The starting design is a 64-residue, four-helix minibinder, and its target is a bacterial metal-binding protein.

Target: MEKGKFKMKSDMTKYVEKAKELGAYNAKIISTDTIKTGAWTILKCRYGCKNYNTSYCCPPKTPSYKEIQNIIDCYSTGLIVQSKSDLAATTKIINKLENEIFLSGYYKAFGFGAGPCRLCEKCNMEHCAHPQEARPSMEACGIDVFATVRESGFPIEVLKGEKNESKNELNCYGLILIE

Starting design: MSEEAYKEYMKKSPKEIDEIARKMLRKLLGMSDEEIDEVLADIAARFALMPKVEQFYYEEKEKQ

Predicted complex (target, then binder):
């Protein structure tokens, strides 16, 4: 049988609850077929982020959208995690979840955090000093976060112009590729 | 991790890295040799495991 046995997917629902216990606002198990990548994602990083080319977890050191699509194609199931306010907290949730999922037997579990890496004062651009903890964001790797959340049927609050358009309220998303 | 352990890790051959990966999978996941062979034949798994293999090496080194 291919990867992604029904029993394993049923076991994964406990990680939705674990994410919430760790501080996530919401979380959902998804098919990796719903993850959207695209060349346009680099434009935001290259021209809209001061951290471009400053760490191993930022472009251009991270996979391109084509490279990340090839990686995603090796998986069938993932977990999207939503946090409402804190990029660093979101990445910590991803780190803890990835480790628990790995120790449960999902040997290729791999997480994507939120925002830039903040583990070192100055990043060693040739080799990461924190291999277990450092994780890039989805956008840094060519994943279109908004399209992915929309396509997955992720149960998020739909933001209306009246309530959230002017607040710049932060919704942080992480992802774990499980199996 | 120490800078010394990092430098030692960076010098290891692919075969040596493979043996560290196998030790990790046996110890942490309880895998048999056959299961480990199947995991490491999966190229995506090998690359996804690399950060954990490196971290495992440092943690085992600290115990010595």
């Amino acid at each position: 049988m291919e990867k992604g046995k029904f029993k394993m997917k049923s076991d994964m629902t406990k990680y939705v609850e674990k994410a919430k216990e760790l501080g996530a606002y919401n979380a959902k198990i998804i098919s990796t077929d719903t993850i959207k990548t695209g060349a346009w994602t680099i434009l935001k990083c290259r021209y809209g982020c001061k951290n471009y080319n400053t760490s191993y977890c930022c472009p251009p050191k991270t996979p391109s959208y084509k490279e990340i699509q090839n990686i995603i194609d090796c998986y069938s199931t993932g977990l999207i995690v939503q946090s409402k306010s804190d990029l660093a907290a979101t990445t910590k949730i991803i780190n803890k979840l990835e480790n628990e999922i790995f120790l449960s037997g999902y040997y290729k579990a791999f997480g994507f955090g939120a925002g830039p890496c903040r583990l070192c004062e100055k990043c060693n651009m040739e080799h990461c000093a924190h291999p277990q903890e450092a994780r890039p964001s989805m956008e840094a790797c060519g994943i279109d976060v908004f399209a992915t959340v929309r396509e997955s049927g992720f149960p998020i609050e739909v933001l209306k112009g009246e309530k959230n358009e002017s607040k710049n309220e932060l919704n942080c998303y992480g992802l774990i590729l499980i199996e | 991790m120490s800078e010394e352990a990092y430098k030692e890790y960076m010098k290891k051959s692919p075969k040596e890295i493979d043996e560290i990966a196998r030790k990790m999978l046996r110890k942490l996941l309880g895998m048999s040799d056959e299961e480990i062979d199947e995991v490491l034949a999966d190229i995506a798994a090998r690359f996804a495991l690399m950060p954990k293999v490196e971290q495992f090496y440092y943690e085992e080194k600290e115990k010595q």

All structures and binding outcomes here are predictions, untested by experiment.

Helix 4 supplies most of the interface. Its A44, A45 and A48 lie against target C74, Y107 and K108, its K52 forms a salt bridge with target E98, and its P51, E54 and Q55 meet the target loop bearing H127, P131 and Q132. Binder Y6, on helix 1, also reaches that loop. Binder L29, M31, V39 and L49 cover a hydrophobic patch made of target F102, L103 and Y107. Each round mutates the best design so far, called the parent.

## Round 1

Y6R+A48G+E54V: a far worse predicted binder. In the parent, Y6 and E54 meet target H127, and A48 rests on target K108. The variant has no reliable placement. Valine cannot keep the glutamate's hydrogen bond and glycine may loosen helix 4, but the three effects cannot be separated.

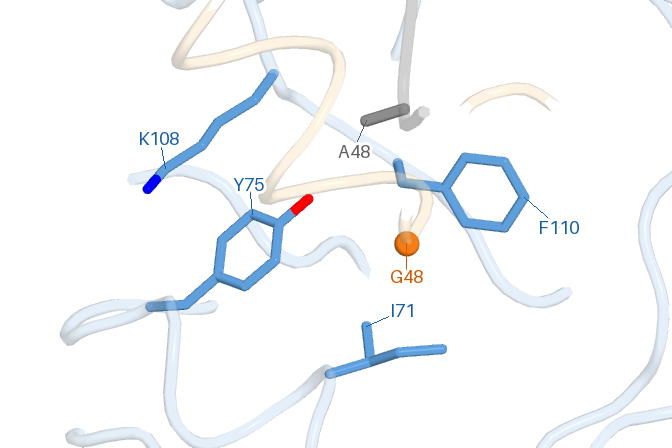
A48G overlaid on the parent's pose, with the old side chain gray, the new residue orange and target I71, Y75, K108 and F110 blue. Dashes in these pictures mark polar contacts in a single prediction; a bond that most other predictions lack is treated as absent in the text.

## Round 2

The modelled interface with E54Q is far worse than the parent's. E54 hydrogen-bonds to target H127 and lies against P131, whereas the variant finds no convincing pose. Glutamine is nearly the same size, which suggests that the negative charge matters.

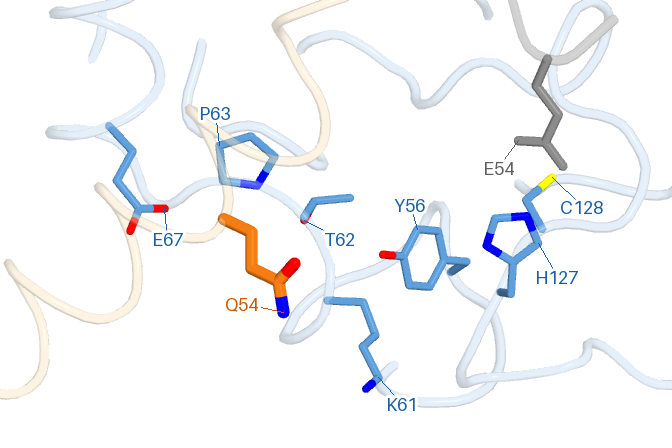
E54Q overlaid on the parent's pose, near target K61, H127 and C128.

## Round 3

With P51L+Y58F, predicted binding suffers badly. Binder P51 sits against target P131, while Y58 only grazes target H127 and P131. The variant cannot be placed with confidence, so either leucine's bulk or the lost hydroxyl could be responsible.

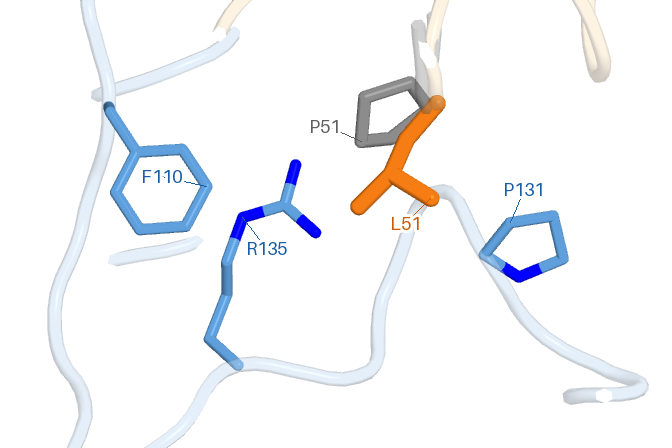
P51L beside target F110, P131 and R135.

## Round 4

Y6L: a far better predicted binder, and the new parent. Leucine rests on target H127 as tyrosine did, and binder E54 now packs against that histidine too. The smaller side chain may let its neighbours settle, though the contacts change little for so large a gain.

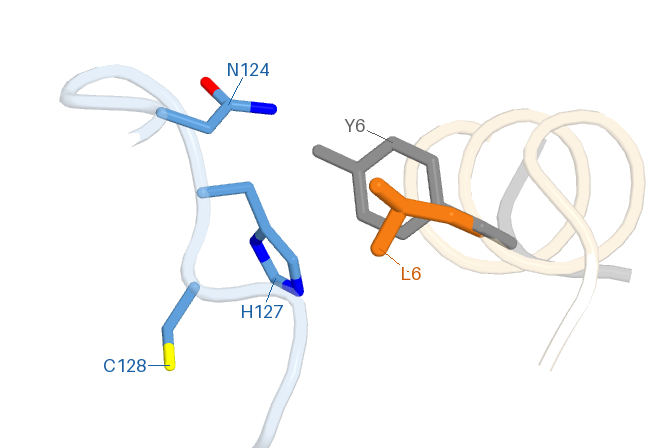
Y6L beside target N124, H127 and C128.

## Round 5

The interface with L29Q+Q55I is expected to be far worse than the parent's. Binder L29 covers target F102, L103 and Y107, and Q55 meets target Q132. No dependable pose remains. Both swaps plausibly mismatch their surroundings, putting an amide on a hydrophobic patch and a hydrocarbon beside a polar residue.

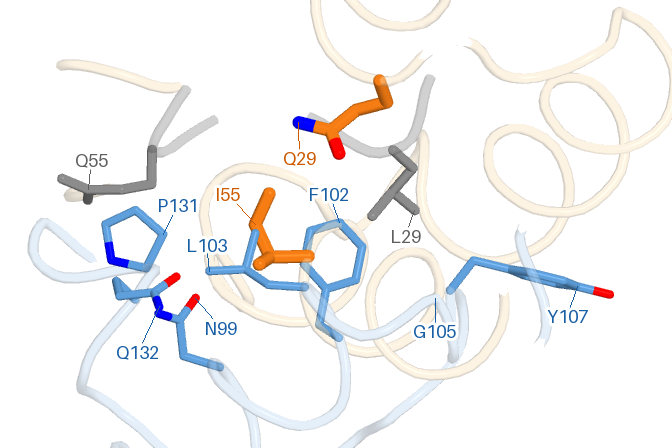
L29Q+Q55I overlaid on the parent's pose, with target F102, L103, Y107 and Q132.

## Round 6

With M1Q+I43P+K52R, predicted binding improves, and all three mutations carry forward. R52 keeps the salt bridge to target E98 and the contact with F102, and adds hydrogen bonds to target N99 and Q132, the latter involving backbone. Position 1 lets go of target A129, and position 43 has no lasting contact before or after. Arginine's broad, donor-rich tip is an attractive explanation, but proline could also help by stabilizing the start of helix 4.

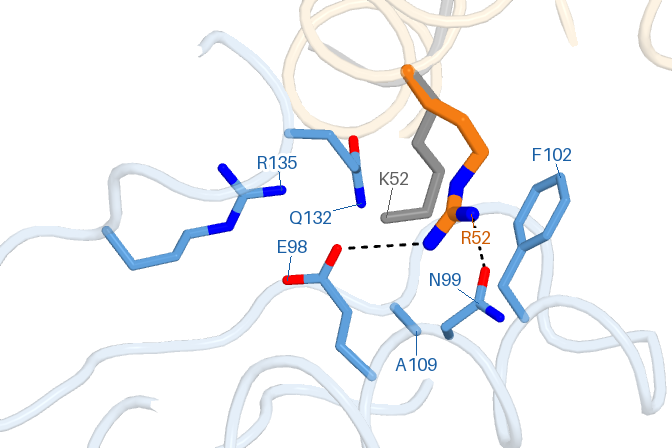
K52R among target E98, N99, F102 and Q132.

## Round 7

A48Y: a much poorer binder by prediction. Alanine fits against target K108 and F110, while tyrosine trades F110 for Y75. Farther away, binder L28 loses target F102, and binder L29 and M31 lose target Y107. The ring probably wedges the two surfaces apart.

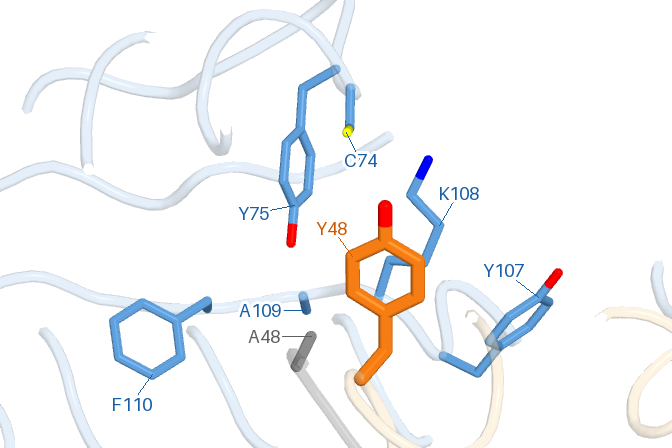
A48Y beside target Y75, K108 and F110.

## Round 8

The computed interface with M31I+E54N is worse than the parent's. Binder loop residue 31 moves from target Y107 to target F6, and binder L29 also loses Y107. The shorter, neutral N54 keeps target P131 but no longer reaches H127. Either site could account for the decline.

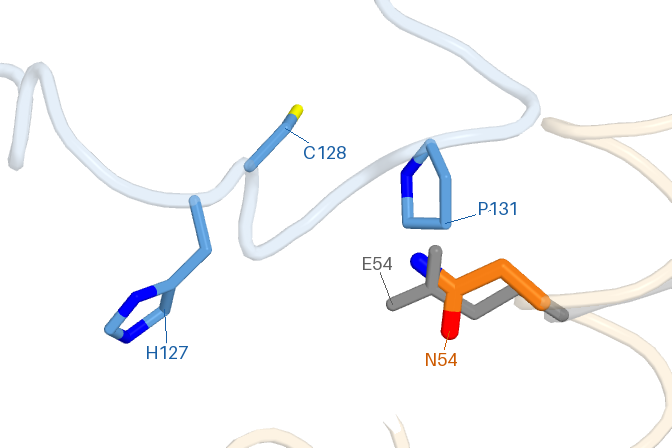
E54N beside target H127, C128 and P131.

## Round 9

With E34Y+A45H, predicted binding falls sharply. Position 34, on helix 3, makes no stable contact in either form. H45 keeps alanine's contact with target Y107 and adds K108, but the salt bridge from binder D42 to K108 disappears. Histidine may be crowding that charge pair.

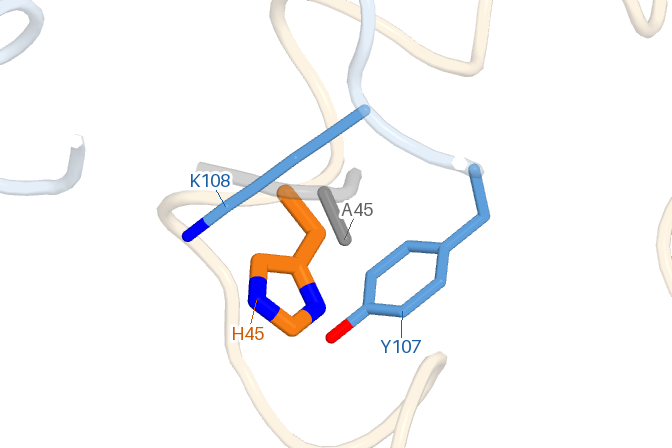
A45H beside target Y107 and K108.

## Round 10

E38L: essentially no change in predicted binding, so the parent stays. Neither side chain engages the target steadily from this helix 3 position, which probably explains the tolerance.

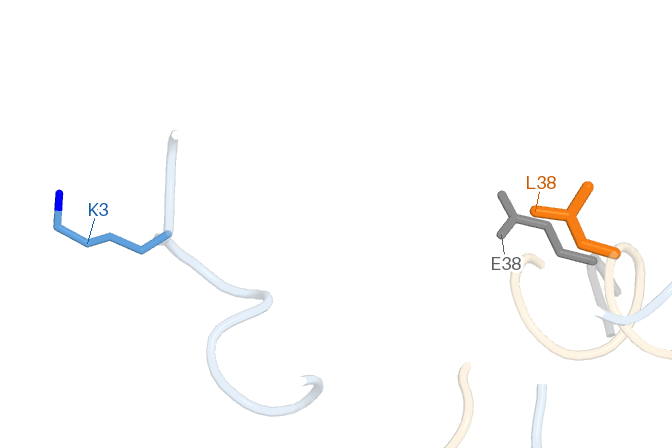
E38L with target K3.

## Round 11

The modelled interface with F47M+R52L falls far below the parent's. L52 still touches target F102 and Q132 but forfeits arginine's salt bridge and hydrogen bonds. On the same helix, F47 lies against target I71 and F110, and methionine keeps only I71. Both the polar and the aromatic losses may count.

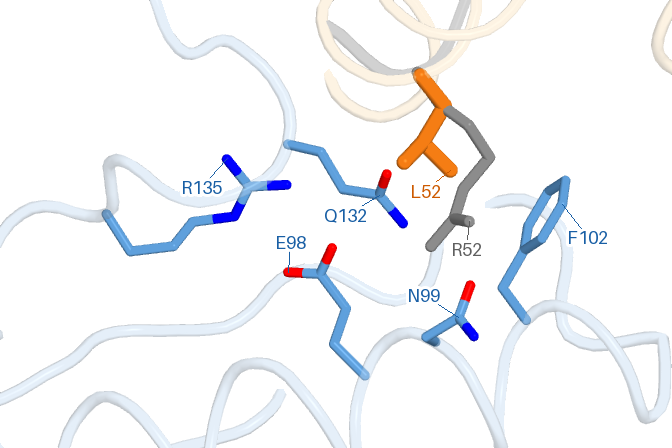
R52L among target E98, N99, F102 and Q132.

## Round 12

With L28W+A44N, expected binding suffers greatly. On helix 2, L28 rests on target F102, whereas tryptophan merely brushes F102 and L103. N44 stays on target C74, but binder D42 loses its salt bridge, and binder F47 and A48 leave target F110. Helix 4 seems to shift, and new packing by binder M24 and L49 does not compensate.

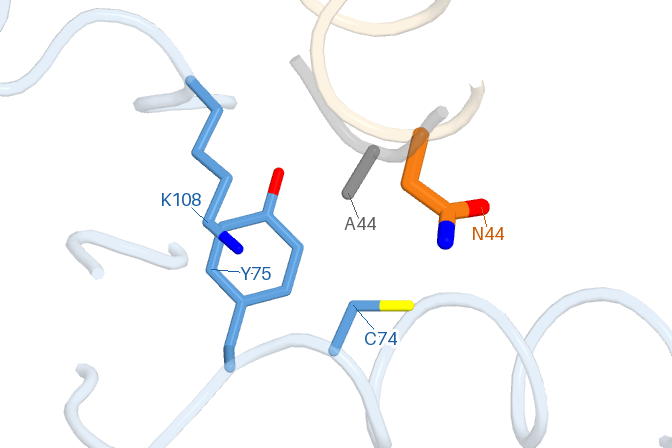
A44N beside target C74, Y75 and K108.

## Round 13

M10F+V39W: a far weaker predicted binder. In the parent, M10 on helix 1 touches target H127 and V39 on helix 3 touches target Y107. The rings may be too large for these spaces, but the variant has no trustworthy pose to show it.

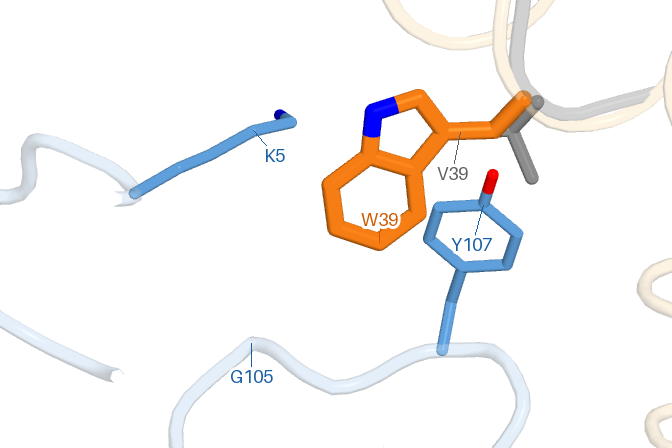
V39W near target K5, G105 and Y107.

## Round 14

The computed interface with L29W is about equal to the parent's, and the mutation is not kept. Tryptophan retains leucine's partners and adds target K5 and G105. Meanwhile, binder M31 loses target Y107, and binder R52 loses packing against target Q132 and nears the like-charged target R135. Gains and losses appear to cancel.

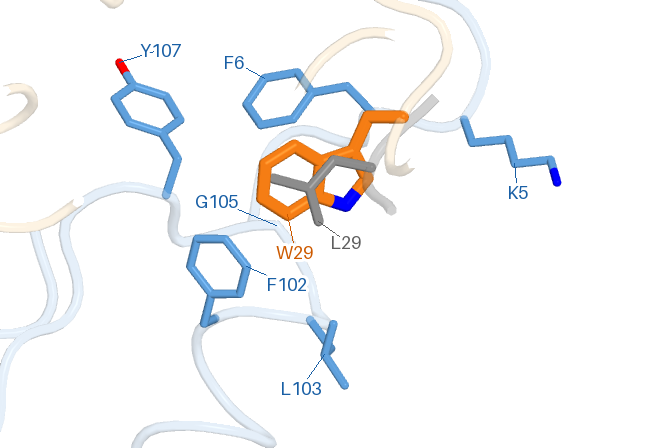
L29W among target K5, F102, L103, G105 and Y107.

## Round 15

With M10V+F47Q+E54S, predicted binding suffers. V10 still meets target H127, but Q47 abandons target I71 and F110, and binder A48 also loses F110. S54 gives up H127 and scarcely reaches target P131. The contacts point toward helix 4 without isolating one mutation.

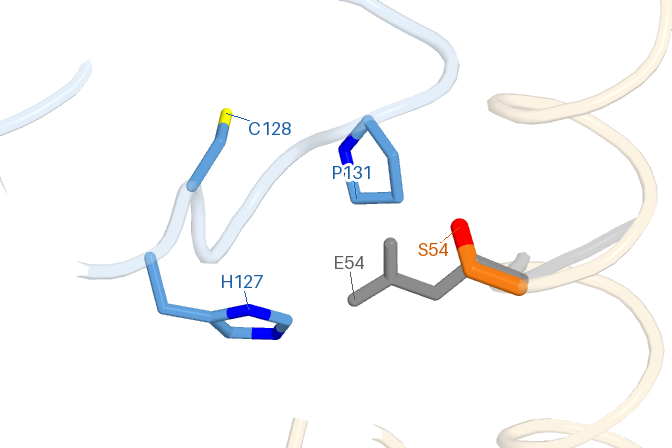
E54S beside target H127, C128 and P131.

## Round 16

L6Y+M50P: a better predicted binder, and both mutations are kept. Y6 holds target H127 and exchanges leucine's contact with target A129 for a hydrogen bond to the backbone of target E126. Position 50 has no steady contact either way. Binder D42 gains a hydrogen bond and packing with target Y107, and binder A44 reaches target K108, while binder L49 leaves target F102.

Leucine was strongly favored in round 4, so tyrosine is not simply superior. Its value may depend on the intervening mutations, or P50 may supply the gain by reshaping helix 4.

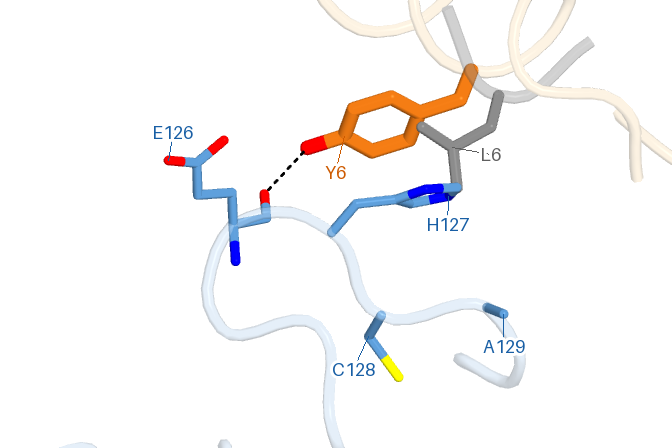
L6Y beside target E126, H127, C128 and A129.

## The resulting design

The best design comes from round 16. It differs from the start by M1Q+I43P+M50P+K52R and is predicted to bind far better, with a confidently modelled interface.

Final design: QSEEAYKEYMKKSPKEIDEIARKMLRKLLGMSDEEIDEVLADPAARFALPPRVEQFYYEEKEKQ

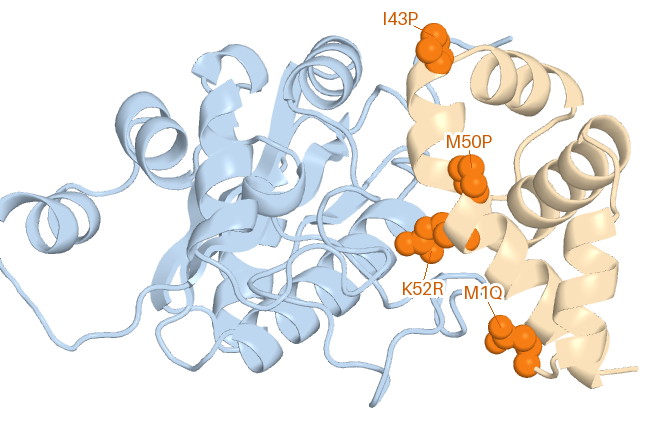
The final complex, with the target pale blue, the binder pale orange and the side chains of M1Q+I43P+M50P+K52R as orange spheres.

## What this target wants

The predictions favor a close-fitting helix 4: small side chains at binder positions 44, 45 and 48, phenylalanine at 47 against target I71 and F110, and proline at 51 against target P131. They also favor hydrophobic residues at binder 28, 29, 31 and 39 over target F102, L103 and Y107. Position 29 accepts tryptophan without benefit, and position 6 can cover target H127 with leucine or tyrosine, depending on context.

The favored polar groups are aspartate at binder 42 for target K108, arginine at 52 for target E98 and N99, and glutamate at 54. Every variant replacing E54 fares worse, although in the final model binder Q1 makes the hydrogen bond to target H127 instead.

The clearest things to avoid, each shown by a single mutation, are a bulky ring at binder 48 and a neutral amide at 54. Combined mutations argue more tentatively against enlarging 28, 39, 44 or 45, making 29 or 47 polar, or removing the charge at 52.